Student: An arginine stands out on this target, just ahead of a proline and another arginine where a loop turns into a helix. The protein is a Fur family ferric uptake regulator from Veillonellaceae, and the binder is a 90-residue minibinder.

Target: MACSLEDHREYLHQHGIKSTRPRNLVWEILLTHDGILSAEEIYQTAVQQGETVNFSTIYRVLELFVEKGLVEKSFFPGTQKNVFSVCHVGHTHHLICLRCHKTVDISPCPLSDLEKQIAAKTDFQIVGHHLEIYGYCPECRKIMK

Starting binder: GYPMPFLFNDLVIYYGKQAIKLPPSEFKAFLKNVYDELMNNPYFKAYFSDKQIKNIIEEVYLIIEDHAKSEEERKAYDDLYELVKEILNQ

This is the structural model for those sequences.
């Protein structure tokens, strides 16, 4: 939907976010990495791309994006790290390994029938959901035996 | 362990801390003076490209923006953003 660089800047502006290099950089990194990223991973990606940016600036941009509803902030209790992902319009469904943090998108939407039932009962127009399922991937299960 | 990112971060924090102590009416003059100081000083120019100096100014602006919450500061914030865009386009 908002896939081009020009569309990305317009999308941020529509959410009351003035365009700056750090804001555009963080947004593009999140969009091009299908999954959940820590602020540290976003920073390292920026550095690998040859960008000069302050780490605390990246964290403040992420907090702004969370405040504006563009990014979801999650917490991994085992590692005590905050991680961030783009809020997909309508749907977020991730299967997450608690040991290696591998993230798998759950497709097709596993809540489609449930949402239809809820809409029929409540007369709500349902516009989205957030679903995170935690466990251990096959590779990590082998290590844990 | 990397000298360039360390110096960059230090300058952003240093100027950011000075900026948030100022009244909003002084933000534009402050950023303009910082830009002129960095761009016209051979010692800073030995370590930073023009693009990196402009990035420092933009990041100091973001520190100011995050700090300013009042209606009067919002007006100064809009004017300041226009100055930052002018600097970045030089």
């Amino acid at each position: 939907m908002a896939c081009s660089l020009e569309d990305h800047r317009e999308y941020l502006h529509q959410h009351g976010i003035k365009s700056t290099r750090p804001r555009n950089l963080v947004w593009e990194i999140l969009l091009t990495h299908d999954g959940i990223l820590s602020a540290e991973e976003i920073y390292q990606t920026a550095v690998q791309q040859g960008e000069t940016v302050n780490f605390s600036t990246i964290y403040r941009v992420l907090e702004l994006f969370v405040e504006k509803g563009l990014v979801e902030k999650s917490f991994f209790p085992g590692t005590q790290k905050n991680v961030f992902s783009v809020c997909h319009v309508g749907h977020t469904h991730h299967l997450i390994c608690l040991r290696c943090h591998k993230t798998v998108d759950i497709s097709p939407c596993p809540l489609s029938d449930l949402e239809k039932q809820i809409a029929a009962k409540t007369d709500f127009q349902i516009v989205g959901h957030h679903l995170e399922i935690y466990g251990y991937c096959p590779e990590c299960r082998k290590i844990m035996k | 362990g990397y000298p360039m990112p360390f110096l960059f971060n230090d300058l952003v924090i240093y100027y950011g801390k000075q900026a948030i102590k100022l009244p909003p009416s002084e933000f534009k003059a402050f950023l303009k003076n910082v830009y002129d100081e960095l761009m016209n000083n051979p010692y800073f120019k030995a370590y930073f490209s023009d693009k990196q100096i402009k990035n420092i100014i933009e990041e100091v602006y973001l520190i100011i923006e995050d700090h300013a919450k009042s209606e009067e500061e919002r007006k100064a914030y809009d004017d300041l953003y226009e100055l930052v865009k002018e600097i970045l386009n030089q």

Tutor: That is the target's R21. Every structure and binding effect we discuss comes from a computer model's assessment of the interface, and none is measured. The starting binder has no reliably predicted position on the target. Each step mutates the baseline, meaning the best design so far.

Student: Would F8Y with N9D hurt how this binder sticks to the target?

Tutor: No, it should help, actually. The model now places the binder with both helix 1 residues against a target loop. Y8 rests on the target's T52 and V53 and hydrogen-bonds to the T52 backbone, while D9 hydrogen-bonds to the target's N54 through both side chain and backbone. Those polar contacts plausibly help fix the orientation. Both mutations enter the baseline.

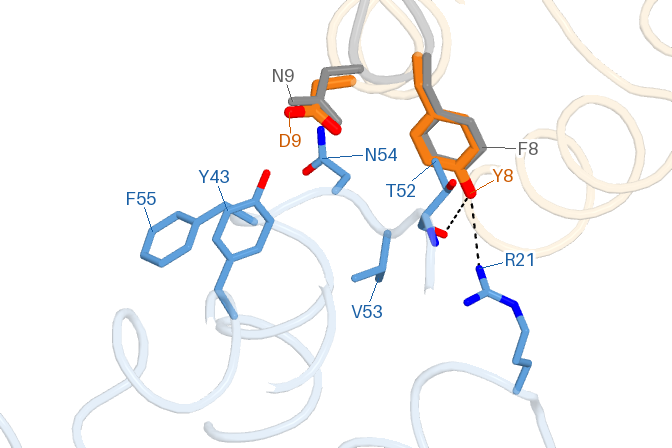
F8Y and N9D near target T52, V53 and N54, with old side chains gray, new ones orange and target residues blue. The close-ups each come from a single predicted structure, whose polar contacts are dashed; the discussion ignores those that don't recur across predictions.

Student: Gain, loss or no change from E65A with D66N?

Tutor: A large predicted loss. In binder helix 4, E65 forms a salt bridge with target R23, and D66 lies against target R60. Without these acids the binder has no dependable placement. Negative charge probably suits this arginine-rich surface, though the two effects can't be separated.

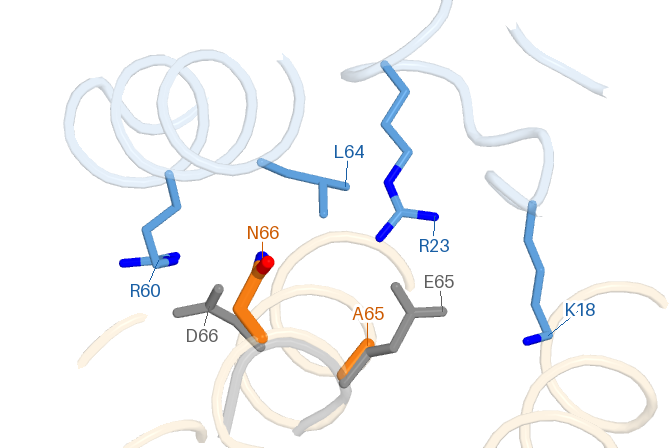
E65A and D66N overlaid on the earlier pose, near target R23 and R60.

Student: Do D9E and N55E reduce the binder's affinity?

Tutor: Yes, they are predicted to reduce it. The baseline's D9 hydrogen-bonds to target N54, and its N55 to target R21. With glutamates there, the docking becomes uncertain. Their extra length may misplace the polar groups, even though an acid beside arginine sounds attractive.

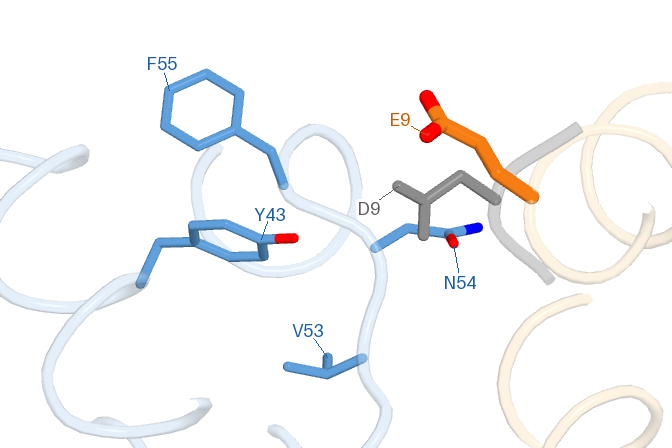
D9E near target V53, N54 and F55.

Student: Imagine the baseline with only E65N and D66L changed. How would its affinity compare?

Tutor: Much lower, by prediction. The acids facing target R23 and R60 are removed again, and again no trustworthy arrangement emerges. Neither asparagine nor leucine can form a salt bridge, which fits a need for charge somewhere in this pair.

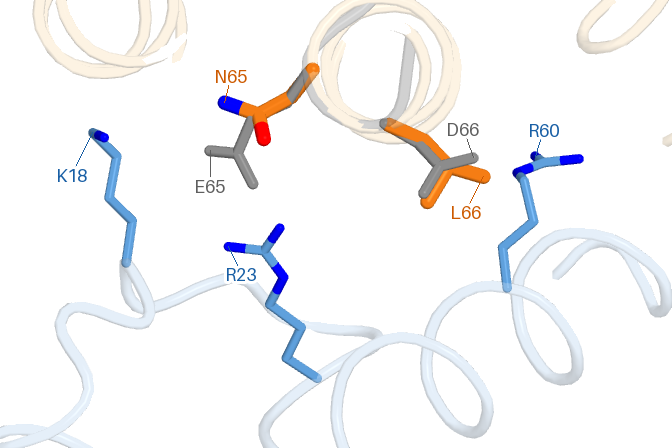
E65N and D66L overlaid on the earlier pose, near target K18, R23 and R60.

Student: What's the verdict on I63V?

Tutor: Neutral, with predicted binding about the same. I63 in helix 4 leans on target R60, which the shorter valine only grazes. Hydrogen bonds from binder D9's backbone to target N54 and from binder Q52 to target T52 also disappear, apparently at little cost. The baseline keeps I63.

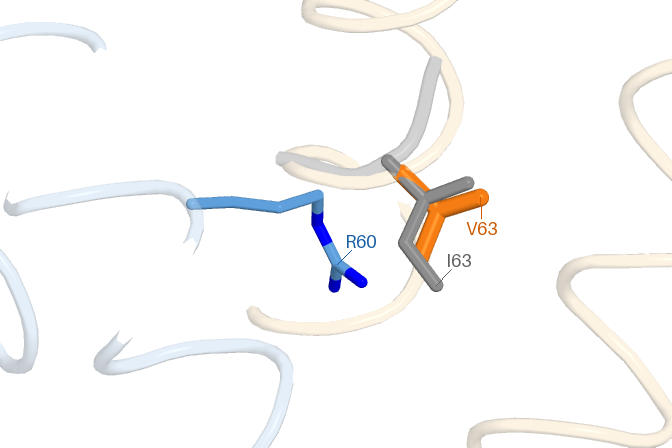
I63V beside target R60.

Student: Would you class binding after E58K and E71R as increased, decreased or unchanged?

Tutor: Sharply decreased in the model. Binder E58 nestles against target T20, R21 and P22, with a salt bridge to R21 and a hydrogen bond to its backbone. E71, in helix 5, pairs with target K68. Reversing both charges likely turns attraction into repulsion, and the binder's position becomes unclear.

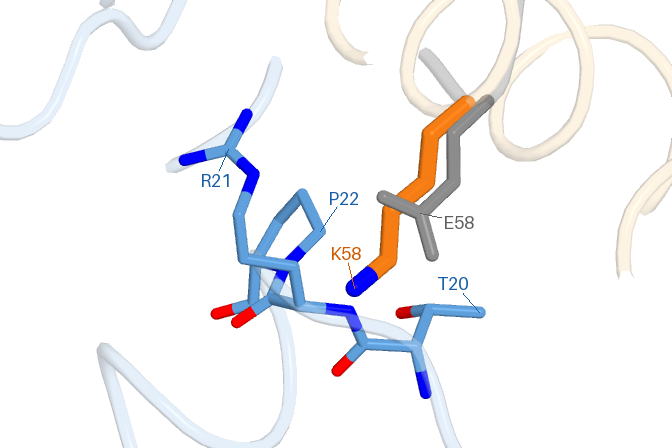
E58K overlaid on the earlier pose, near target T20, R21 and P22.

Student: Would N55Y hurt binding?

Tutor: No, it is expected to help. The binder trades asparagine's hydrogen bond to target R21 for a tyrosine lying against that arginine. An aromatic ring offers arginine a broad surface, which may outweigh that loss, along with the lost bonds from binder Y8 to target T52's backbone and from binder D9's backbone to target N54. Y55 joins the baseline.

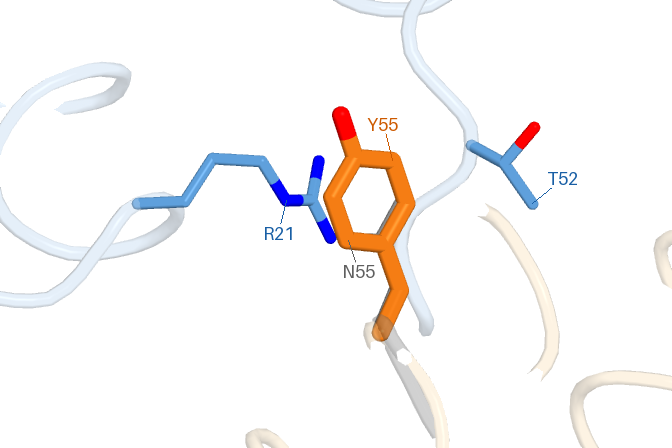
N55Y near target R21 and T52.

Student: Gain, loss or no change from Y55E with E58D?

Tutor: A large computed loss, leaving no clear binding mode. The ring against target R21 is gone, and aspartate may be too short to reach that arginine's side chain and backbone as binder E58 does. Simply adding negative charge here doesn't seem to suffice.

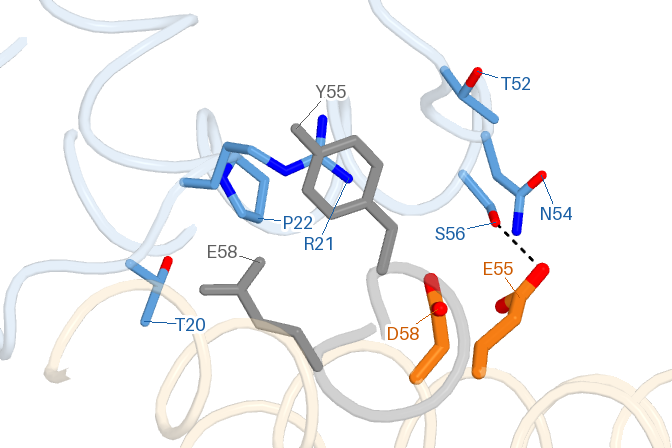
Y55E and E58D near target T20, R21 and P22.

Student: Does Y8F reduce affinity?

Tutor: Yes, it lowers the predicted affinity. Either ring sits against target T52 and V53, and Y8's hydrogen bond is already absent from the baseline, so the local contacts don't explain it. Elsewhere, binder E59 loses touch with target N54, perhaps reflecting a small shift. Y8 stays.

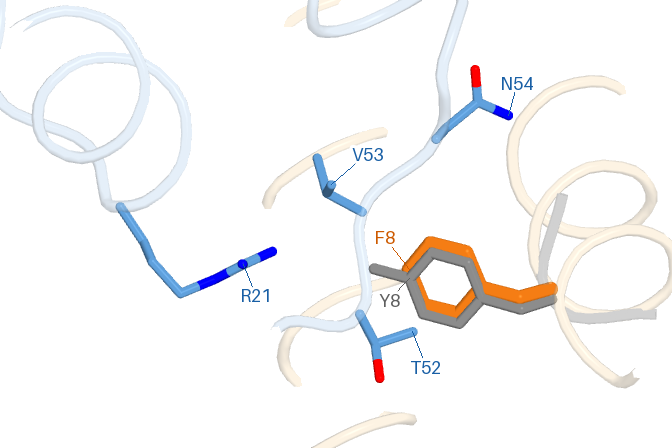
Y8F near target T52, V53 and N54.

Student: Suppose only E58M and Y61H differ from the baseline. How does affinity compare?

Tutor: It is predicted to be far lower, and the model can't settle the binder in place. Methionine can't reproduce E58's polar grip on target R21, while binder Y61 only brushes target K18 to begin with. That makes E58M the likelier cause, though it isn't tested alone.

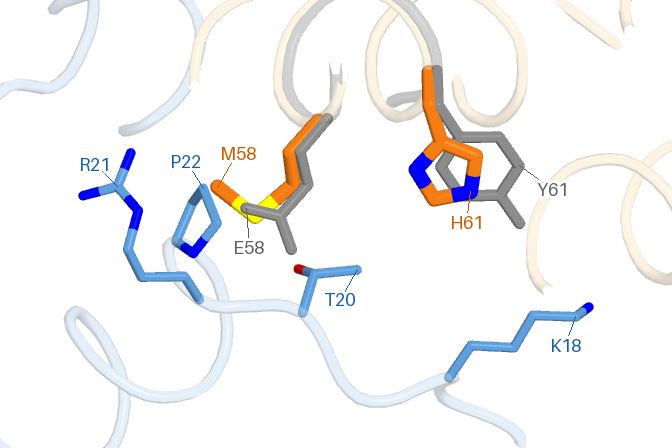
E58M and Y61H overlaid on the earlier pose, near target K18, T20, R21 and P22.

Student: What's the verdict on L62M?

Tutor: Favorable: modelled binding improves. Leucine in helix 4 touches target T20, P22 and R23, and methionine keeps these while also reaching T57. Its longer, flexible chain probably fills the space better. The gain comes even though binder E58 loses its R21 salt bridge and P22 contact, binder E59 stops resting on N54, and binder K85 nears the like-charged target R9. M62 is carried forward.

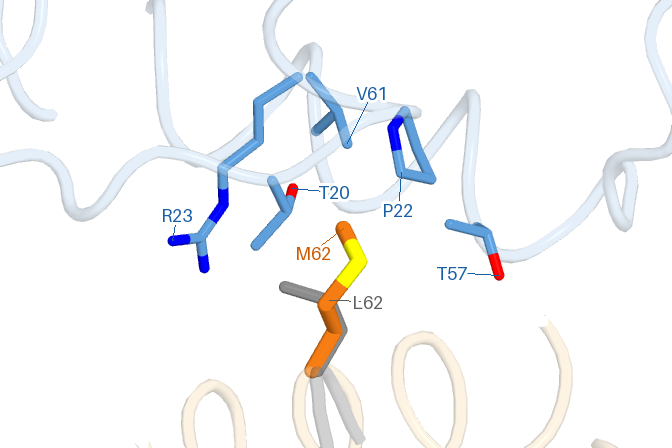
L62M among target T20, P22, R23 and T57.

Student: How would you classify binding with V12I and E73D?

Tutor: Greatly decreased, according to the prediction. V12 in helix 1 sits against target N54, which isoleucine hardly meets, and binder position 73 has no stable target contact either way. Binder D66 also leaves target R60, while binder E59 and Y61 pick up target P22 and T20. The binder may be shifting, but these contacts don't explain so large a drop.

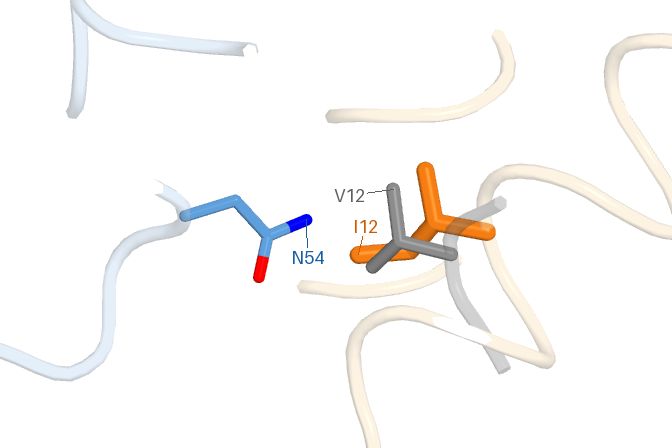
V12I beside target N54.

Student: Would N40S hurt how the binder sticks?

Tutor: No, the model suggests no real effect. Neither side chain at this helix 2 position consistently meets the target. Binder K85 moves away from target R9 without evident benefit, and the baseline keeps N40.

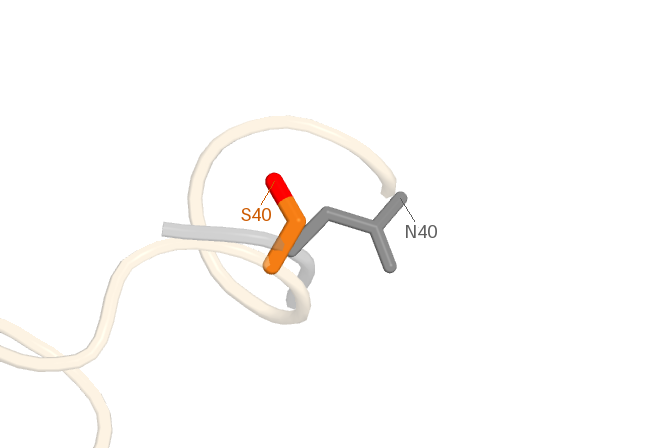
N40S, with no target residue close enough to be drawn.

Student: Gain, loss or no change from Y55N with M62V?

Tutor: A large loss in predicted binding. Binder N55 regains its hydrogen bond to target R21 but gives up the ring. Valine keeps only target T20, losing P22, R23 and T57, and binder E59 loses its salt bridge to R21. Contacts gained elsewhere, including binder Y8's hydrogen bond, apparently can't make up for this.

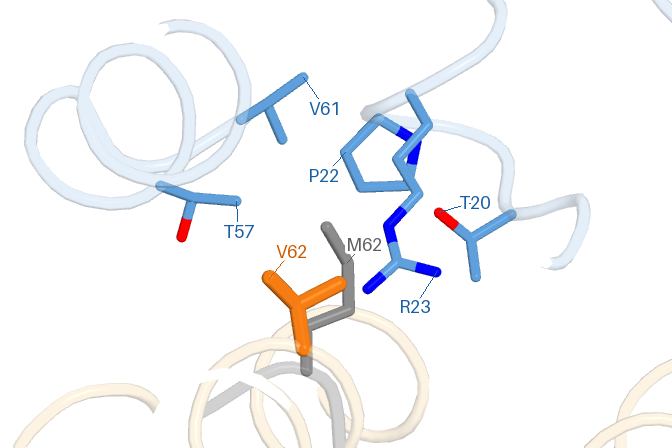
M62V among target T20, P22, R23 and T57.

Student: Do Q52H and K85Q reduce affinity?

Tutor: No, they are predicted to raise it. Binder Q52 in helix 4 scarcely reaches target T52, whereas histidine lies against it and forms a hydrogen bond. In helix 5, neutral Q85 removes a positive charge near target R9 and just skims target S19. Either change could contribute, and both join the baseline.

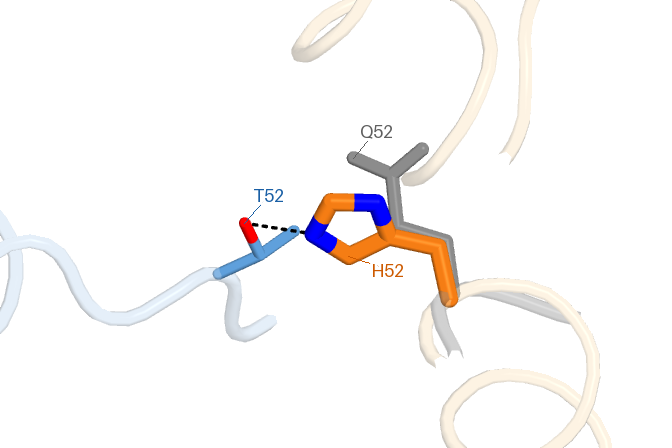
Q52H beside target T52.

Student: Picture this baseline with Y55F and D66L. How would its affinity compare?

Tutor: Lower, the model predicts. F55 still rests on target R21 and L66 on target R60, so the cost may lie in the missing hydroxyl, the missing charge, or both. Neither mutation is kept.

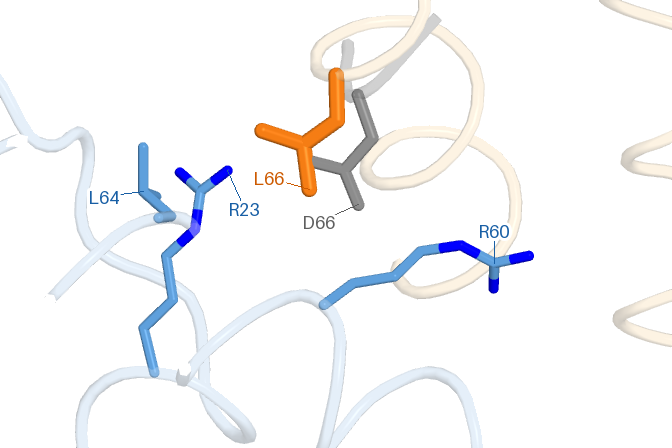
D66L near target R23, R60 and L64.

Student: Which design comes out best overall?

Tutor: The one carrying F8Y, N9D, Q52H, N55Y, L62M and K85Q. It has a confidently modelled interface and is predicted to bind far better than the start.

Final binder: GYPMPFLYDDLVIYYGKQAIKLPPSEFKAFLKNVYDELMNNPYFKAYFSDKHIKYIIEEVYMIIEDHAKSEEERKAYDDLYELVQEILNQ

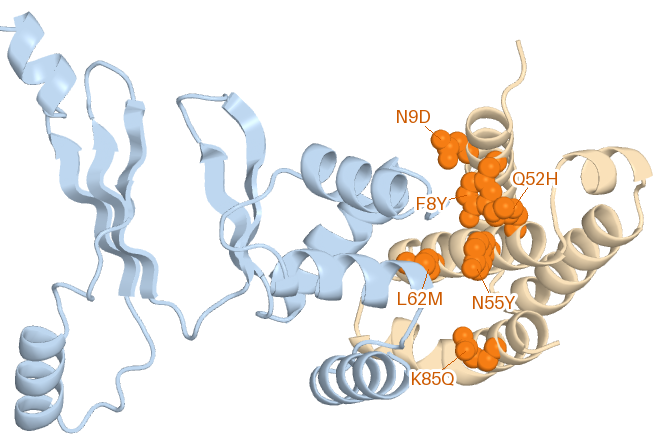
The final complex, with the target pale blue, the binder pale orange and side chains that differ from the start as orange spheres.

Student: So what does this target want from a binder?

Tutor: The predictions favor close packing around the target's T20 to R23 stretch, surrounded by acids. Binder helix 4 supplies the center, with tyrosine at 55 against target R21 and a long, flexible methionine at 62 reaching T57. Its E58 bonds to the R21 backbone, E59 and E65 form salt bridges with R21 and R23, and D66 meets R60.

On one flank, the target's T52 to N54 loop is met by binder Y8, D9, V12 and H52, a mix of rings, compact side chains and hydrogen-bonding groups. On the other, binder E71, R74 and D78 pair with target K68, E67 and K18, while binder Y81 lies on target K18 and S19. That flank is largely untested by mutation.

Single mutations support the binder's Y8, Y55 and M62, while the other preferences rest on paired changes or modelled contacts. The predictions argue against neutralizing or reversing the acids that face basic residues, shortening the side chains at 58 or 62, enlarging those at 9 or 12, and giving up the tyrosines at 8 and 55.